# Mutating a minibinder against an ArsR-type helix-turn-helix protein

The target was a bacterial protein containing an ArsR-type helix-turn-helix domain, a fold commonly found in DNA-binding regulators of transcription.

Target sequence, which may be one domain of the full protein: MIAKTKIAKTQAANLKVKLFRGFSDHSRMAILNALRSRPLTVNEIVEMTGLTQSNVSNHLGCLRCCDLVVRQQQGRFVYYQLSDERIAKLLDLADELLADVALGVNQCDHYD

Starting binder, 70 residues long: GPTFESEAEMQEYPKQRKIAAIVENIEYLKRVYQYAVSRGPPNSGRALFMESLAQDIRRLEKVLARVRAR

Computed backbone of the complex, before any changes:
């Protein structure tokens, strides 16, 4: 029992790390922020982020595989959106936190 | 799906979607900026974050102007 509980805690911590790695890329973060407000097409994301179409399409594929975005066809348009409203809440909370911790975050180079 | 009353309205629909999305993002960033103001007196970290938000707002305002000019 104790060993199973310890293994479960270790596995849960690993999953949380993997989840945050899905966010931890400049292009993916820009795409996720663009999707906060509404579902968007690739063309709309390209316009808003300034990333190339191939870069956006590649990262949307990664985000879909990680279940952070979903793809929906509506008529002749394909829209992407955040898979869960809690993803937007996480992004909002990150911005609120940065209002207080941006200096330390900006100066930290331990994770590079 | 959307319906249109004219060909001009139908041809403007993708432009209007881009405008709406850009405006919504600008409005969000302005709210984050005001939240940062509310956190208290300026310090170098809050000022840095606020400047990064202001830069993003200015970038999106240029994108918005470009889309509107099409």
């Amino acid at each position: 029992m104790i060993a199973k509980t310890k293994i479960a805690k270790t596995q849960a911590a690993n999953l949380k790390v993997k989840l945050f790695r899905g966010f931890s890329d400049h292009s993916r973060m820009a795409i996720l922020n663009a999707l906060r407000s509404r579902p968007l097409t690739v063309n709309e994301i390209v316009e808003m982020t300034g990333l190339t179409q191939s870069n956006v399409s590649n990262h949307l594929g990664c985000l879909r595989c990680c279940d952070l975005v979903v793809r929906q066809q509506q008529g002749r348009f394909v829209y992407y959106q955040l898979s869960d409203e809690r993803i937007a809440k996480l992004l909002d909370l990150a911005d609120e936190l940065l209002a207080d911790v941006a200096l330390g975050v900006n100066q930290c180079d331990h994770y590079d | 799906g959307p319906t249109f009353e004219s060909e001009a309205e139908m041809q403007e629909y993708p432009k209007q979607r881009k405008i709406a999305a850009i405006v919504e993002n600008i409005e969000y960033l302005k709210r984050v900026y005001q939240y940062a103001v509310s956190r208290g007196p300026p310090n170098s970290g809050r000022a840095l974050f606020m400047e990064s938000l202001a830069q993003d707002i200015r970038r999106l305002e240029k994108v918005l102007a470009r889309v509107r000019a099409r």

The site was mostly helical and rich in acidic side chains. At one end, target E44 and E47 lay beside the hydrophobic M48, near a loop carrying R38 and P39 and a strand carrying Y79. At the other, a target helix presented D92, D95, E96 and D100 alongside the nonpolar L98 and A99. The binder laid two helices across this surface.

Each round made one mutation in the reference, meaning the best design so far, and only an improvement was carried forward. All structures and binding outcomes here were computed, and none was measured.

1. In silico, R to Y at position 70 lowered the expected affinity for the target. The arginine, at the binder's C-terminus, had formed a salt bridge with target E47, whereas the tyrosine found no lasting contact. Binder R66 picked up a bridge to E47, but binder K18 stopped packing against target E44. The substitute bridge apparently did not cover the losses, and R70 stayed.

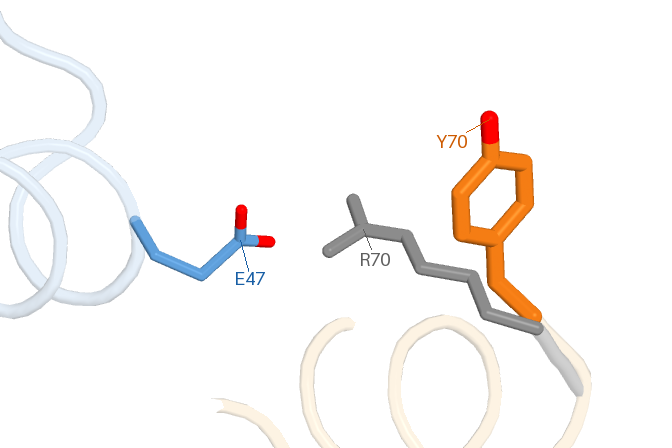
R to Y at position 70 near target E47, with the old side chain in gray, the new one in orange and the target in blue. Throughout, dashed lines are the polar contacts of just the one model drawn; the text goes by what most predictions agree on, which may be fewer bonds.

2. R to N at position 46 yielded a binder predicted to be about equivalent to the reference. From helix 2, the arginine had hydrogen-bonded to the backbone of target A99 and formed a salt bridge with target D100. The asparagine only grazed A99, which suggested that those interactions were dispensable in this design. With nothing gained, R46 remained.

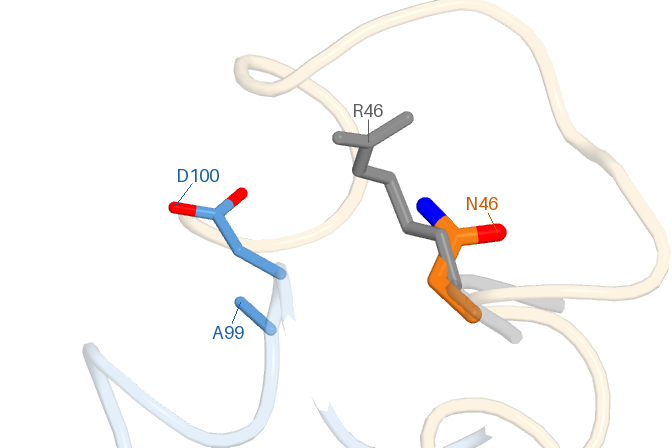
R to N at position 46, with target A99 and D100.

3. When P to R at position 14 was modeled, the complex was stabilized. The proline, in helix 1, had made no consistent contact with the target. The arginine packed against target F77, while binder F4 also reached F77 and binder M10 met target R76. A long side chain lying against an aromatic ring probably helped, and removing a proline may have suited the helix too. This variant became the reference.

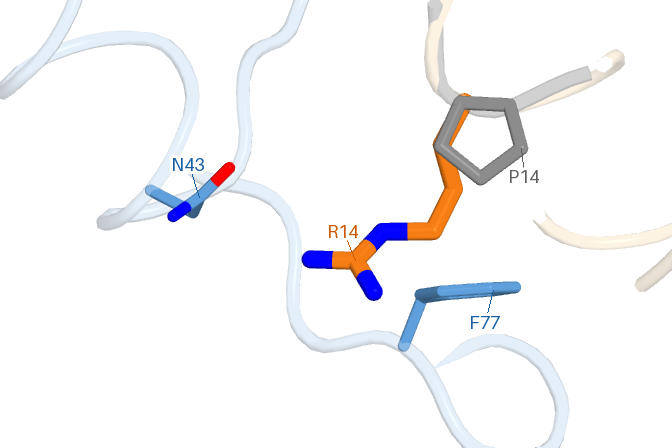
P to R at position 14, with target N43 and F77.

4. R to F at position 46 was computed to lower affinity sharply. The arginine's links to target A99 and D100 disappeared, and the ring merely brushed A99. Asparagine had given up the same interactions with little effect, so the contacts did not explain the drop. One possibility is that a bulky hydrophobic group was poorly accommodated beside the charged D100. The mutation was discarded.

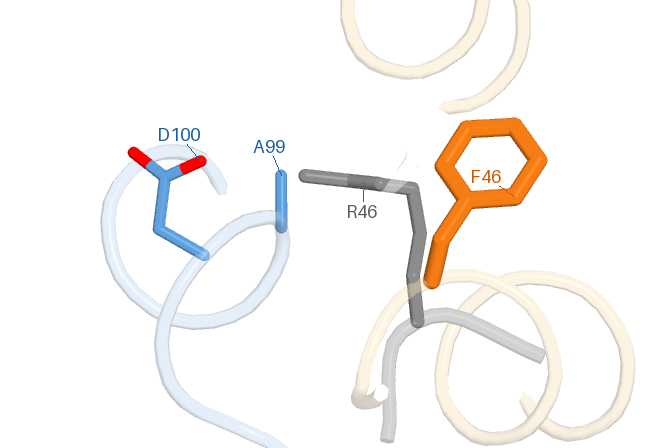
R to F at position 46, with target A99 and D100.

5. R to Y at position 17 gave a binder expected to roughly match the reference. In helix 1, the tyrosine preserved the hydrogen bond to the backbone of target P39 and the packing against target E44 and Y79. It lost the salt bridge to E44, but removed a positive charge close to target R38 and packed against R38 and P39. Elsewhere, binder E7 paired with target R76 and binder I22 met target M48, while binder F4, K18 and A21 lost contact with target F77, N43 and M48, respectively. Gains and losses seemed to cancel, and R17 stayed.

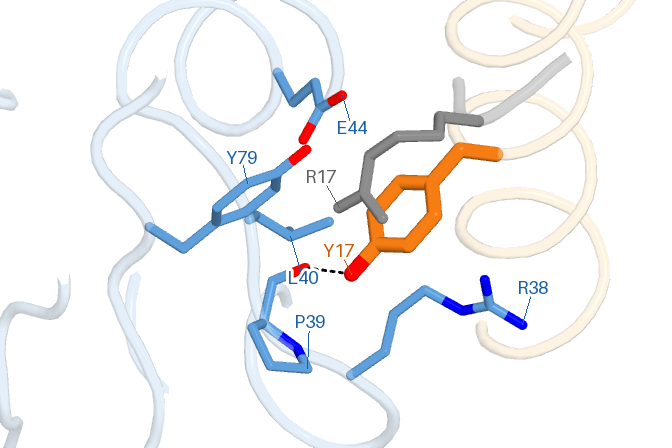
R to Y at position 17, with target R38, P39, L40, E44 and Y79.

6. Modeling F to E at position 49 strongly destabilized the complex. The phenylalanine on helix 2 had rested against target D95, L98, A99 and A102. The variant could not be placed reliably on the target, so its contacts were unknown. A likely cause was the arrival of a negative charge on a largely nonpolar patch bordered by acids. F49 was retained.

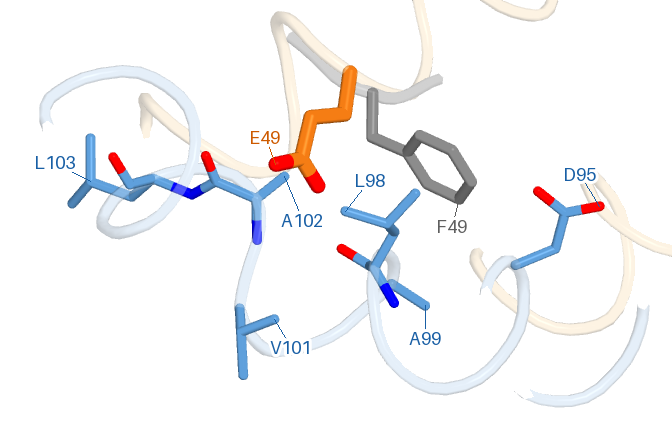
F to E at position 49, with the variant laid onto the earlier design's pose beside target D95, L98, A99 and A102.

7. In silico, K to F at position 18 raised the predicted affinity. The lysine in helix 1 had hydrogen-bonded to target N43, packed against target E44 and E47, and formed a salt bridge with E47. The ring gave up the polar bonds but kept the packing and extended it to target L40 and M48. Binder R14 gained a salt bridge to E44 and a hydrogen bond to target Y79, and binder E7 paired with target R76. Meanwhile, binder F4, M10 and R17 stopped packing against target F77, R76 and E44, respectively. Covering hydrophobic surface, together with the new polar contacts, plausibly outweighed the losses. The reference now carried R14 and F18.

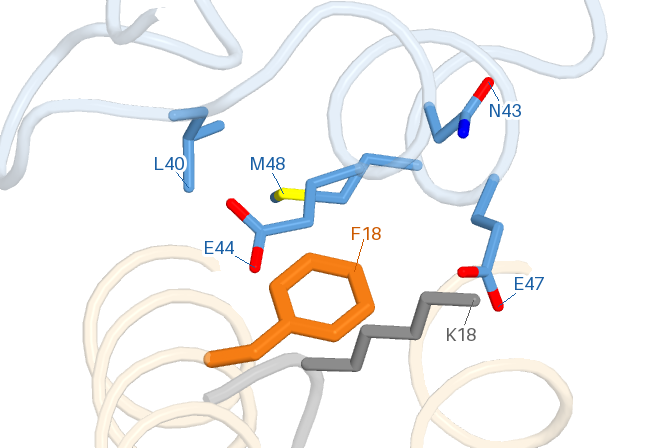
K to F at position 18, with target L40, N43, E44, E47 and M48.

8. A to T at position 20 yielded a binder with about the same computed affinity as the reference. Both side chains leaned from helix 1 against target R38. Threonine's extra bulk and hydroxyl found no new partner, which may be why so little changed. The alanine stayed.

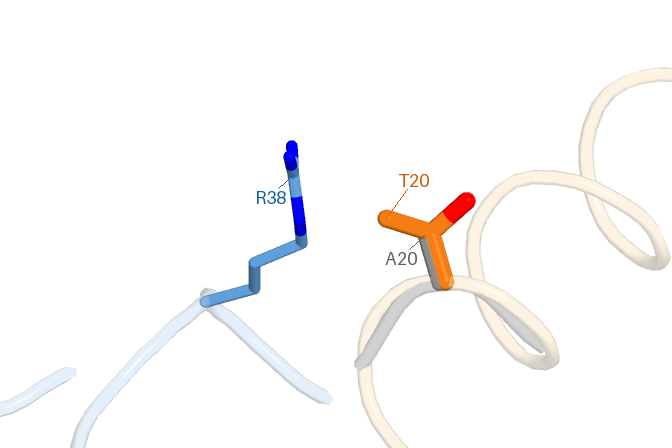
A to T at position 20, with target R38.

9. When F to R at position 18 was modeled, the complex was greatly destabilized. The arginine packed against target E44 and formed a salt bridge with target E47, but no longer covered target L40 and M48. Binder I22 also left M48, and binder A20 and E24 lost their packing against target R38. As with the original lysine, matching the local charge seemed to be worth less than covering the hydrophobic patch. F18 was kept.

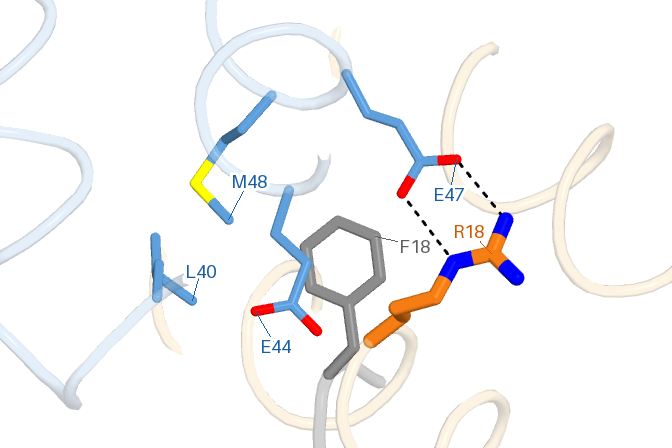
F to R at position 18, with target L40, E44, E47 and M48.

10. R to F at position 46, this time in the design carrying F18, was predicted to lower affinity. The ring skimmed target A99, A102 and L103 in place of the arginine's hydrogen bond and salt bridge. Binder Y28 gained a hydrogen bond to target R36, and binder F49 gained packing against A102. The penalty was milder than in round 4, but the ring again appeared to find nowhere to bury itself, and R46 remained.

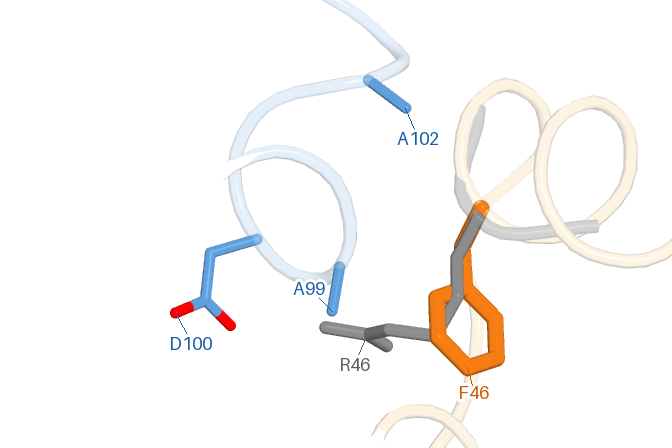
R to F at position 46, with target A99, D100 and A102.

11. E to D at position 7 produced a binder modeled as roughly equal to the reference. Early in helix 1, the shorter aspartate maintained the glutamate's salt bridge with target R76. The pairing seemed to tolerate either length of acid, and the reference kept E7.

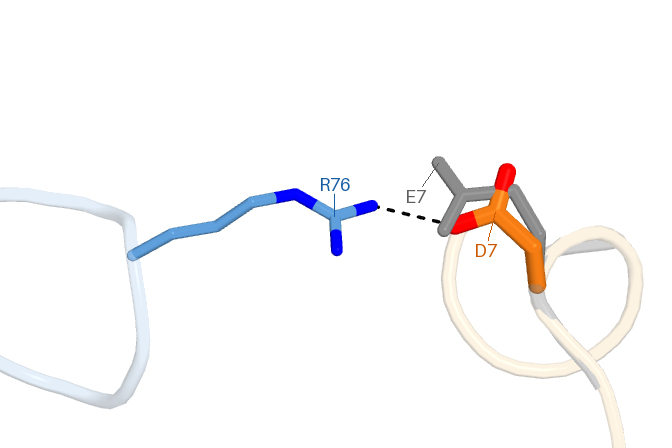
E to D at position 7, with target R76.

12. With Q to D at position 11, the modeled complex was essentially unaffected. The glutamine in helix 1 had made only glancing contact with target R76 and F77, and the aspartate just brushed R76. No salt bridge formed despite the opposite charges, so the position looked peripheral. Q11 stayed.

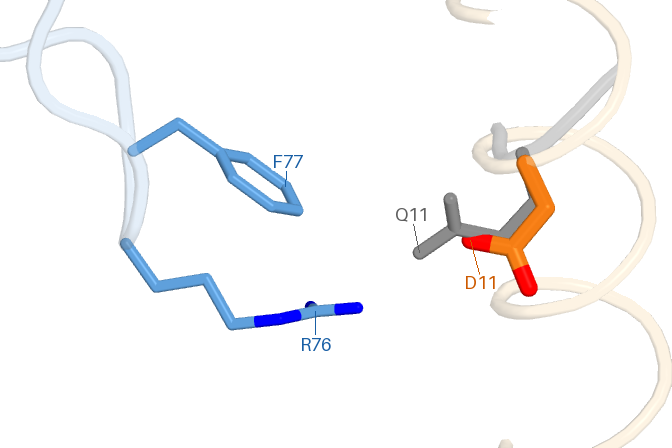
Q to D at position 11, with target R76 and F77.

13. In silico, Y to F at position 28 reduced the expected affinity. The ring, on helix 1, still packed against target R36 and D92, but the hydrogen bonds to target D92 and D95 were gone. Because these side chains differ only by a hydroxyl, the comparison pointed fairly directly to that group's value among the target's acids. Y28 was retained.

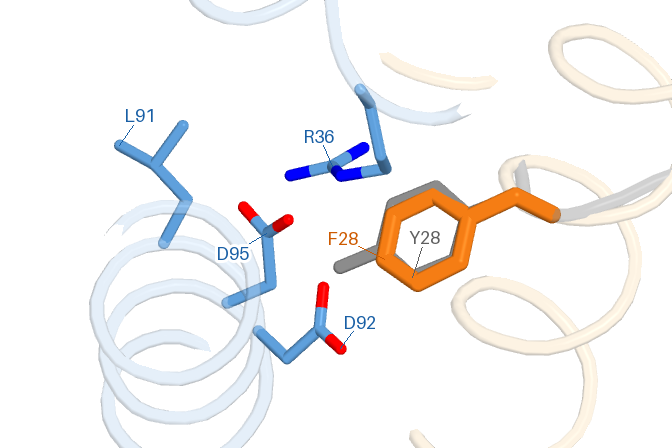
Y to F at position 28, with target R36, L91, D92 and D95.

14. F to I at position 18 yielded a binder predicted to be looser. The isoleucine packed against target E44, E47 and M48 but missed target L40. Binder R14 lost its bonds to target E44 and Y79, and binder E7 lost its bridge to target R76, although binder F4 and A21 regained target F77 and M48, respectively. Hydrophobicity alone seemed insufficient without the ring's reach and flat shape, and the mutation was dropped.

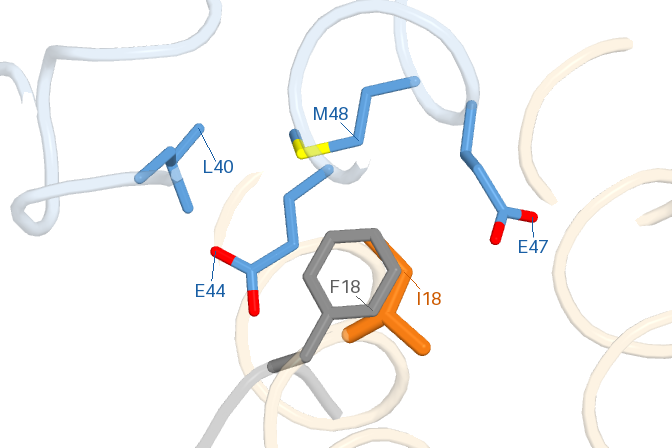
F to I at position 18, with target L40, E44, E47 and M48.

15. When Q to E at position 11 was modeled, the complex was about as stable as before. Like the glutamine, the glutamate only grazed target R76 and F77. The longer acid did no more than aspartate to engage R76, supporting the idea that this position contributed little. The reference was unchanged.

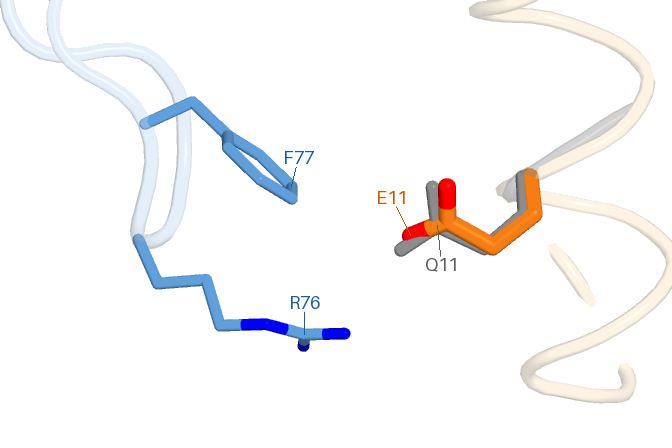
Q to E at position 11, with target R76 and F77.

16. F to Y at position 49 left the computed affinity about the same. The tyrosine kept the packing against target L98 and A99. Where the phenylalanine had packed against target D95, it hydrogen-bonded to that residue's side chain and backbone. These bonds may only have repaid the cost of taking a hydroxyl out of water. F49 stayed.

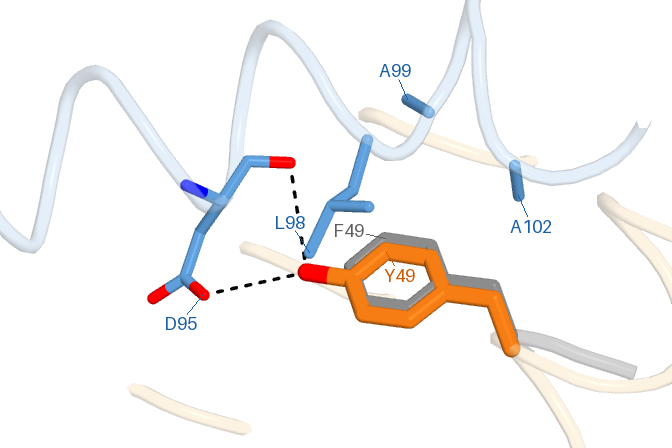
F to Y at position 49, with target D95, L98, A99 and A102.

17. F to H at position 18 gave a binder expected to hold the target less tightly. The histidine packed against target E44 and M48 and hydrogen-bonded to target E47, but lost contact with target L40. Its smaller, more polar ring was probably a poorer cover for the hydrophobic patch, and F18 remained.

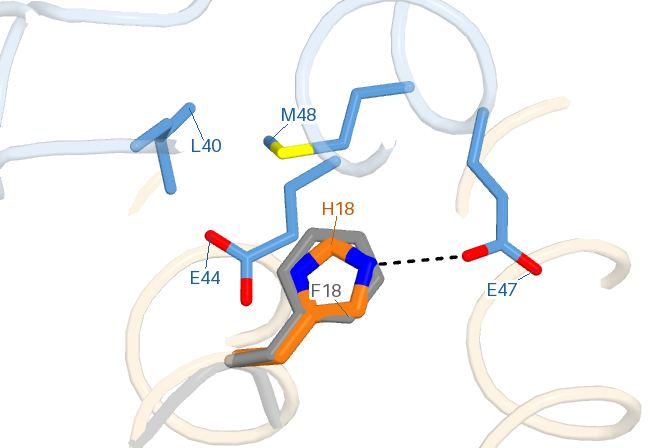
F to H at position 18, with target L40, E44, E47 and M48.

18. Modeling R to Y at position 39 destabilized the complex. The arginine, late in helix 1, had formed a salt bridge with target D100. The tyrosine packed against target A99 and D100 and hydrogen-bonded to D100, but binder R46 also lost its bridge to that aspartate. Read alongside round 2, this suggested that D100 could spare R46 but was better off with some positive partner. R39 was kept.

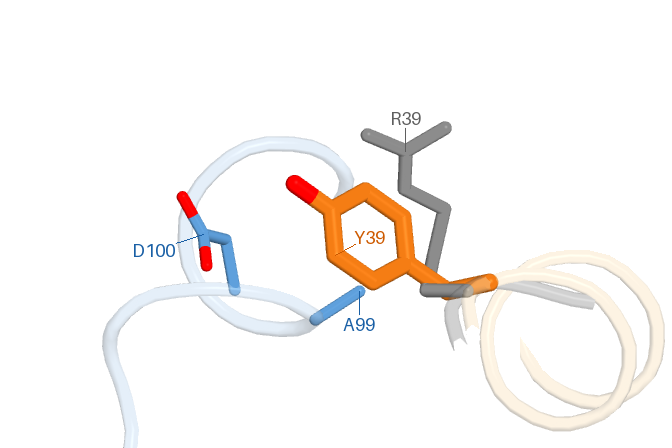
R to Y at position 39, with target A99 and D100.

The best design overall was the one from round 7, combining P to R at position 14 with K to F at position 18. It was predicted to bind far better than the starting design, and its interface was modeled with confidence.

Final sequence: GPTFESEAEMQEYRKQRFIAAIVENIEYLKRVYQYAVSRGPPNSGRALFMESLAQDIRRLEKVLARVRAR

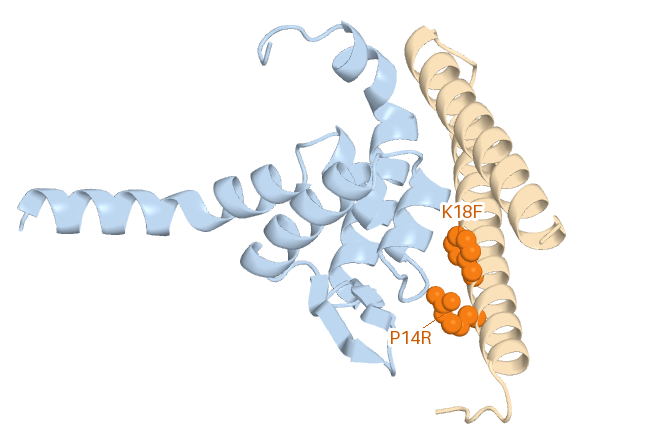
The whole final complex, with the target in pale blue, the binder in pale orange and the mutated side chains, R14 and F18, as orange spheres.

The predictions favored a binder that put aromatic rings on the nonpolar patches between this target's acids. At binder position 18, that meant phenylalanine, the only residue tried that reached target L40 as well as M48. At position 49, either phenylalanine or tyrosine served against target L98 and A99. At position 28, tyrosine was preferred, apparently for its hydrogen bonds to target D92 and D95.

Around those rings, the models favored arginine at binder position 14, against target F77, E44 and Y79, at position 39, against target D100, and at position 70, against target E47. Binder position 46 accepted arginine or asparagine, and positions 7, 11, 17 and 20 tolerated the substitutions tried without benefit. The predictions argued most strongly against glutamate at 49, arginine at 18 and phenylalanine at 46. They also disfavored lysine, isoleucine or histidine at 18, removing the hydroxyl at 28, and trading the arginine at 39 or 70 for tyrosine.